Nanobody mutants against PriB

The target was the replication restart protein PriB.

Target sequence: MTNRLVLSGTVCRAPLRKVSPSGIPHCQFVLEHRSVQEEAGFHRQAWCQMPVIVSGHENQAITHSITVGSRITVQGFISCHKAKNGLSKMVLHAEQIELIDSGD

Starting nanobody, numbered sequentially along the chain: DVQLVESGGGLVQPGGSLRLSCAASGFTSSTYTMGWFRQAPGKEREFIGAIDLRGGSAYYAVSEKGRFTISRDNSKNTLYLQMNSLRPEDTAVYYCAAGRSLLRSRRAEFWDYWGQGTLVTVSS

Predicted structure:
């Protein structure tokens, strides 16, 4: 069953690192997206702050190049997780990350 | 415009060795990961391994058994696949691929650019 999200934005919250009980390391950050979309004949501003998680031992070293202000495109799957306040929080599980060339 | 051109395929006997080459053009080598996939008849495209252009370290399919080695010549912008101890089940079309992801990916759908492929046949 298809579950694929592609989102571009700017890292707006510093990456946090955790190790799950299974021993798998994770890097979590927040991707801020802003764009103008066309919907039903209108130009609509779209904005979100998407939590992103990068999982697995081999991916952790490269995540040190991701800092606040990094411009990236993330592709992966989305899933909801319960937050401490009991509300569901959507998380983008990263499978591919590309740097966006700023083109000074 | 990114272009990838494989060469070095052909017929080889079981137990033999073969080196494939992939000439790359149209991008800066520092911004791409390059890798090898293969596709046997009737099967899905299978990841073999890749090399990160920034760090130069290689990574391989989880199932890789050490018979294949990936290397790169940055001066020629060429990726190599050294295949040793070849077996009939290694018969496939071998593809060079390139992607811009920072994450190590083994799934074909996450690679942006592909060569046309080179046929390797392992048969007595």
């Amino acid at each position: 069953m298809t579950n694929r999200l592609v989102l571009s934005g700017t890292v707006c919250r510093a990456p946090l690192r955790k190790v799950s009980p299974s021993g798998i390391p994770h890097c979590q950050f927040v991707l801020e997206h802003r764009s103008v979309q066309e919907e039903a004949g209108f130009h609509r501003q779209a904005w979100c702050q998407m939590p992103v998680i990068v999982s697995g031992h081999e991916n952790q070293a490269i995540t040190h190049s991701i800092t606040v202000g990094s411009r990236i495109t993330v592709q992966g799957f989305i899933s909801c997780h319960k937050a401490k306040n009991g509300l569901s929080k959507m998380v983008l599980h990263a499978e591919q990350i590309e740097l966006i060339d700023s083109g000074d | 415009d990114v272009q990838l051109v494989e060469s070095g395929g052909g017929l080889v006997q079981p137990g033999g060795s073969l080196r494939l080459s992939c000439a790359a053009s149209g991008f800066t080598s520092s911004t791409y990961t390059m890798g090898w996939f293969r596709q046997a008849p009737g099967k899905e495209r299978e990841f073999i391994g890749a090399i990160d252009l920034r760090g130069g370290s290689a990574y391989y399919a989880v199932s890789e058994k050490g018979r294949f080695t990936i290397s790169r010549d940055n001066s020629k912008n060429t990726l190599y696949l050294q295949m040793n101890s070849l077996r009939p089940e290694d018969t496939a079309v071998y593809y060079c691929a390139a992607g811009r992801s920072l994450l190590r990916s083994r799934r074909a759908e996450f690679w942006d650019y592909w060569g046309q492929g080179t046929l390797v046949t392992v048969s007595s």

All structures and effects described here came from computational prediction, and none was measured.

The first mutant carried D112S, removing a negative charge from the binder's CDR3. The starting design could not be placed reliably on PriB, so D112 had no known partners. Predicted binding was essentially unchanged. The serine version had no dependable pose either, and the starting sequence remained the working design.

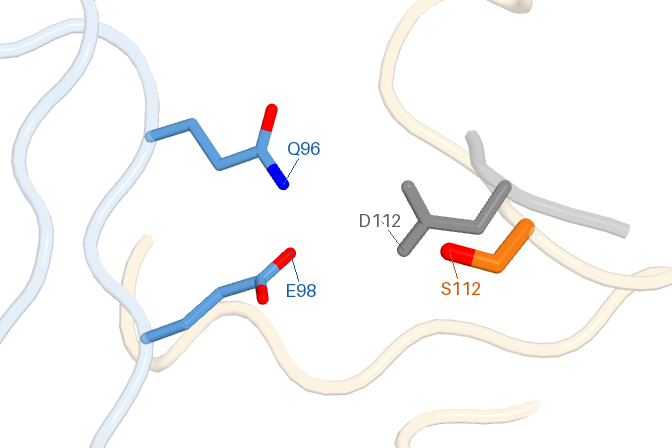
D112S near target Q96 and E98, with the old side chain in gray, the new one in orange and target residues in blue. Throughout, dashed lines are the polar contacts of just the one model drawn; only those that persist from model to model count as bonds in the text.

L103F put an aromatic ring in place of a CDR3 leucine whose contacts were likewise unknown. The edit was computed to be unfavorable and was dropped. No reliable pose emerged to explain why.

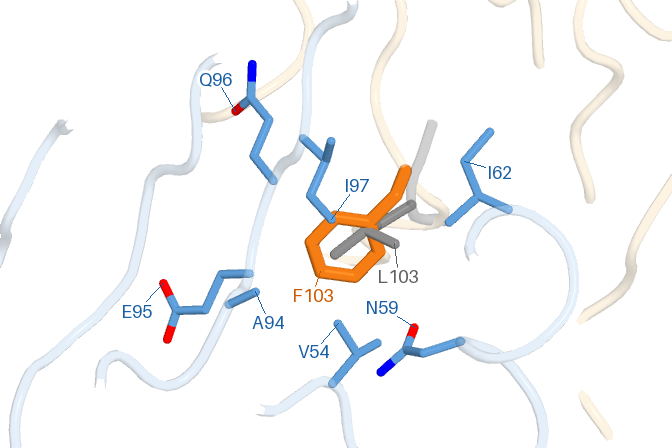
L103F with target V54, N59, I62 and A94 through I97.

S101R exchanged a small CDR3 serine, also without assigned contacts, for a long, positively charged side chain. The result was a predicted loss. Placement stayed uncertain, and serine was kept.

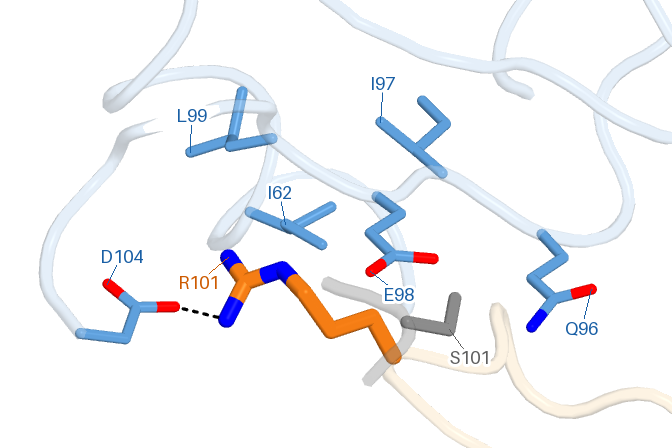
S101R with target I62, Q96 through L99, and D104.

The next mutant combined S101I, R106L and E109R at CDR3 positions with no established partners. It was expected to be a weaker binder than the working design and was set aside. Its pose was unresolved, and no single edit could be blamed.

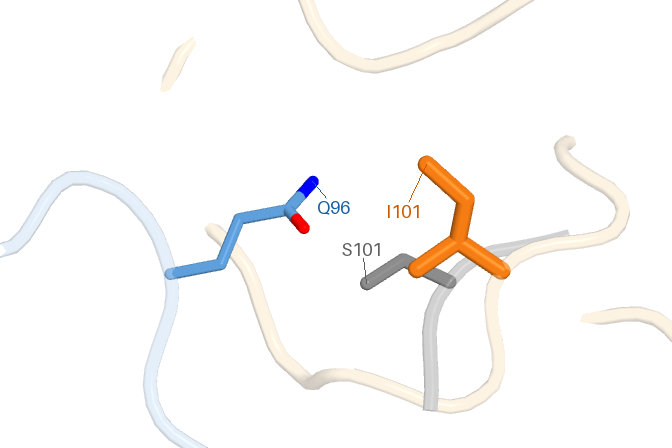
S101I beside target Q96, with the old binder laid onto the new pose.

D112R reversed the charge of the binder's aspartate, whose surroundings were still undefined. It was predicted to be tolerated, without benefit. Like serine, arginine here left the pose unsettled, and the working design stayed the same.

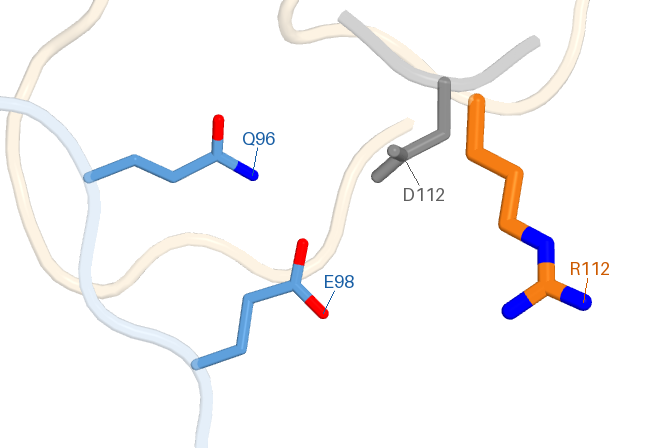
D112R near target Q96 and E98.

L102I moved the branch point of a CDR3 leucine that had no assignable contacts. This brought a large predicted gain, and the mutant became the working design. The binder now had a well-defined pose, with I102 against target I62, I66, I97 and L99 and a hydrogen bond joining its backbone to that of target I97. Beta-branched residues favor an extended backbone, so isoleucine may have helped CDR3 pair with the target strand while filling the hydrophobic patch beside it.

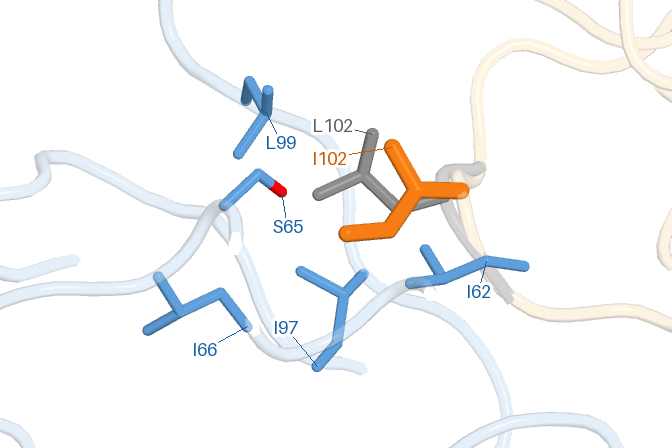
L102I among target I62, S65, I66, I97 and L99.

Y32H in CDR1 was tried together with R100K and F110H in CDR3. Binder Y32 had no consistent partner, R100 formed a salt bridge with target E98, and F110 lay against target R4, E95 and Q96. Predicted binding was improved, and all three edits were carried forward. H32 made no lasting contact, while K100 touched E98 without a salt bridge. H110 lost R4 but kept E95, Q96 and a backbone hydrogen bond to Q96. This mutant alone could not apportion the credit.

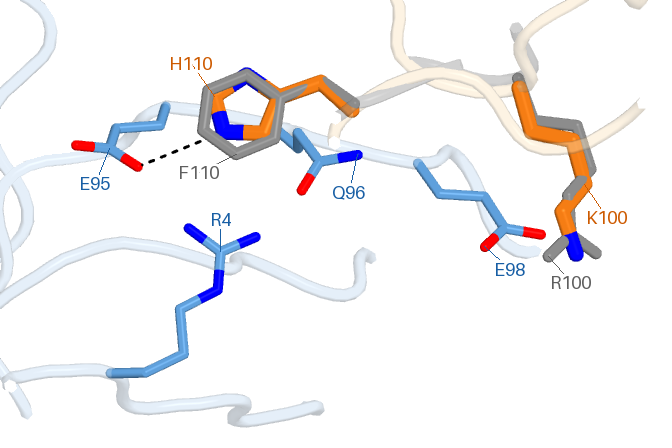
F110H and R100K with target R4, E95, Q96 and E98.

L103I changed the branching of a binder leucine that sat among target V54, N59, A94, E95, Q96 and I97. The edit was predicted to be severely damaging, and leucine stayed. The binder no longer had a reliable pose. Branching next to the backbone probably fitted this pocket poorly, although the same swap had suited the neighboring position.

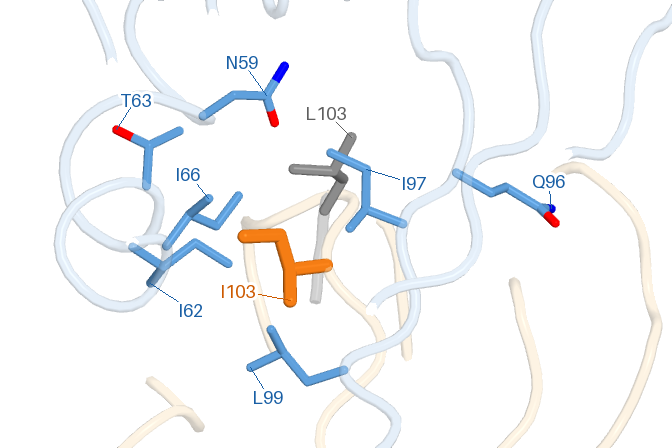
L103I with nearby target residues including N59, I62, Q96 and I97.

H110F restored the binder's original phenylalanine where histidine touched target E95 and Q96. The reversal was computed to be unfavorable, so H110 was retained. Phenylalanine made the same contacts, including the backbone hydrogen bond to Q96, leaving the difference unexplained. A polar ring may simply suit a glutamate and a glutamine better.

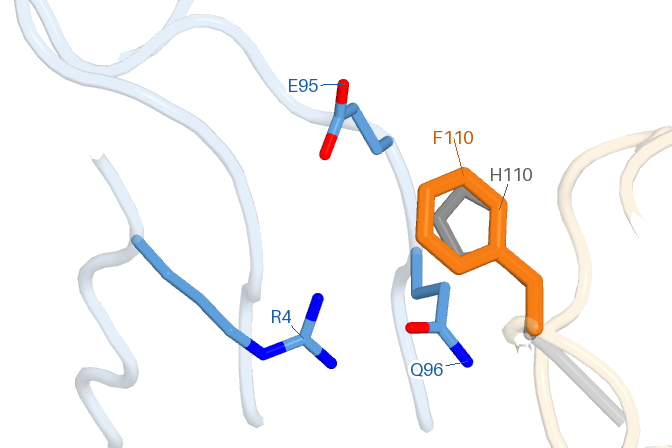
H110F beside target R4, E95 and Q96.

R104Y replaced a CDR3 arginine that formed a salt bridge with E58 and a backbone hydrogen bond to N59, both in a helical part of the target. Predicted binding was reduced, and the edit was discarded. Tyrosine kept the hydrogen bond and still touched E58, as binder Y59 now did too, but the salt bridges from both R104 and binder R106 were gone. Added packing apparently could not replace charge pairing.

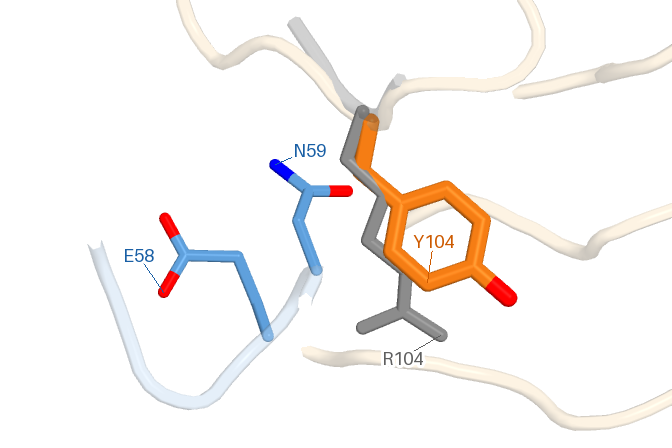
R104Y with target E58 and N59.

R106N put a shorter, neutral residue in place of the other CDR3 arginine paired with target E58. A predicted loss followed, and arginine was kept. Asparagine made no persistent contact, and binder R104 also lost its salt bridge, suggesting that the two arginines supported each other around E58.

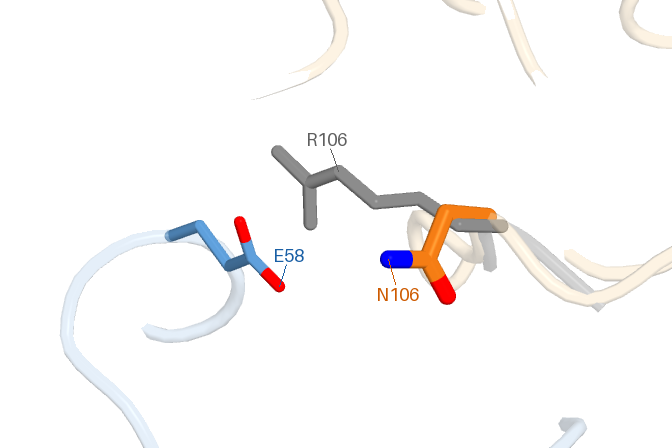
R106N near target E58.

T31I made a CDR1 position more hydrophobic, where threonine had no regular contact with PriB. The edit was predicted to be advantageous and joined the working design. Isoleucine had no regular contact either. Binder D112 now lay near the like charge of target E98, which would not ordinarily help, so the contacts did not explain the gain.

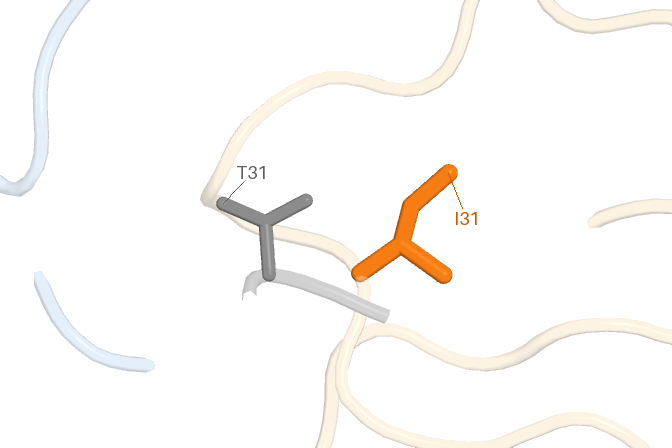
T31I, with no target residue close enough to be drawn.

L103Y introduced a ring and a hydroxyl at the binder leucine enclosed by target V54, N59 and A94 through I97. This mutant was expected to be a much weaker binder and was not kept. Tyrosine reached target I62 but lost I97, and a salt bridge that binder K100 by then made with target E98 disappeared. The larger side chain may have pushed CDR3 out of alignment with the strand.

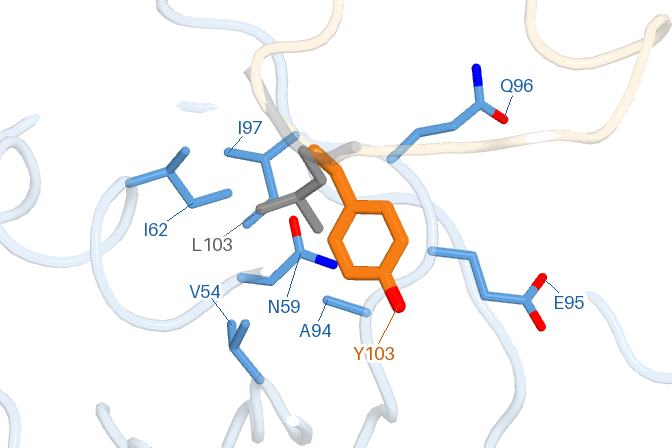
L103Y among target V54, N59, I62 and A94 through I97.

Another mutant joined S29N in CDR1 with I102W and R106H in CDR3. Binder S29 only grazed target S102, I102 rested on target I62, I97 and L99, and R106 paired with target E58. Predicted binding was sharply reduced, and none of the edits was adopted. No dependable pose remained. Tryptophan may have crowded the hydrophobic patch and histidine may have weakened the charge pairing, but the effects were not separated.

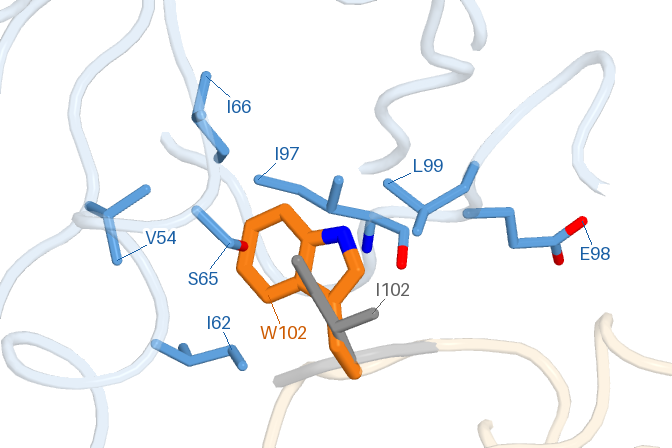
I102W laid onto the earlier design's pose, with target residues including I62, I66, I97 and L99.

K100A trimmed away the CDR3 lysine that lay against target E98 and formed a salt bridge with it. The predicted loss was large, and lysine stayed. The alanine mutant could not be placed with confidence, suggesting that the length or charge of this side chain helped anchor the loop.

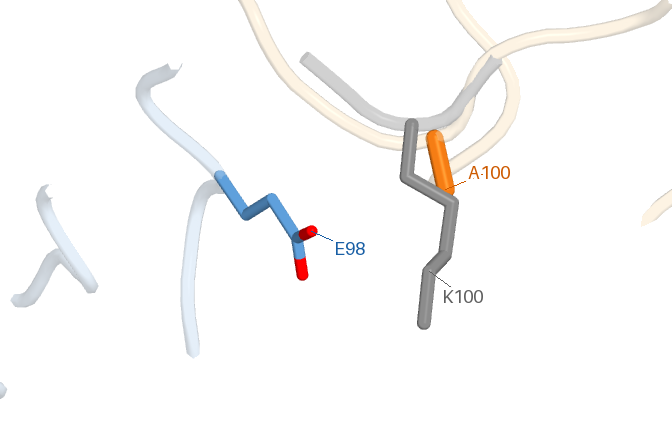
K100A laid onto the earlier design's pose, beside target E98.

L103F was tried again, this time with the binder's leucine seated against target V54, N59 and A94 through I97. It was computed to be strongly unfavorable and was dropped. Phenylalanine kept those partners and added target I62, while binder H110 lost contact with target E95. Since rings with and without a hydroxyl both fared poorly, as did isoleucine, the pocket probably selected for leucine's shape.

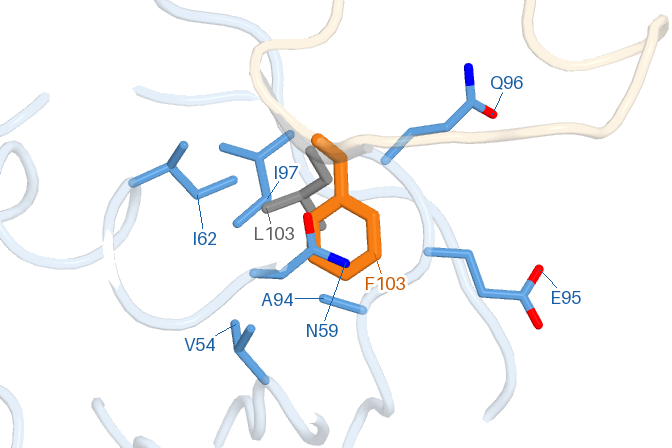
L103F among target V54, N59, I62 and A94 through I97.

The best design overall carried T31I, Y32H, R100K, L102I and F110H. It had a confidently predicted interface and was expected to be a much stronger binder than the starting nanobody.

Final sequence: DVQLVESGGGLVQPGGSLRLSCAASGFTSSIHTMGWFRQAPGKEREFIGAIDLRGGSAYYAVSEKGRFTISRDNSKNTLYLQMNSLRPEDTAVYYCAAGKSILRSRRAEHWDYWGQGTLVTVSS

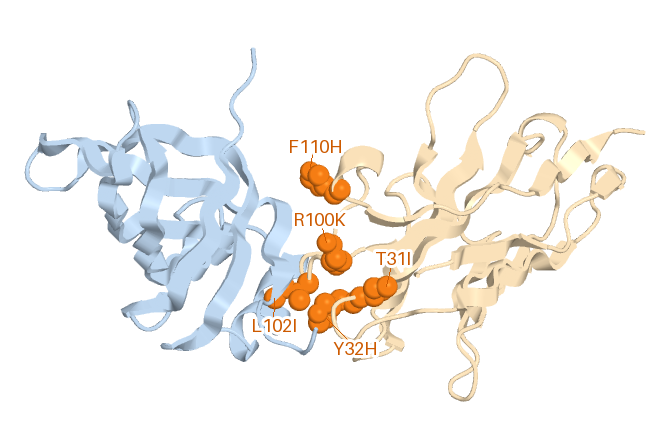
The whole final complex, with the target in pale blue, the binder in pale orange and side chains that differ from the start as orange spheres.

Against PriB, the predictions favored a CDR3 running along the target strand from A94 to L99, with two aliphatic residues at its center. Binder position 102 did best as isoleucine, covering target I62, I97 and L99 and pairing backbones with I97. Position 103 called for leucine in the pocket between that strand and target V54 and N59. Alongside them, binder S101 touched target Q96 and hydrogen-bonded to the backbone of I97.

Around this core, the predictions favored long, positive side chains facing the target's glutamates: K100 at E98, and both R104 and R106 at E58. Binder R107 also paired with target E95, though it was never varied. Histidine was preferred to phenylalanine at binder position 110, and isoleucine to threonine at 31, the latter for no evident reason. The changes to avoid, by these predictions, were an aromatic ring or isoleucine at 103 and neutral replacements at 100, 104 or 106, with a more tentative warning against tryptophan at 102.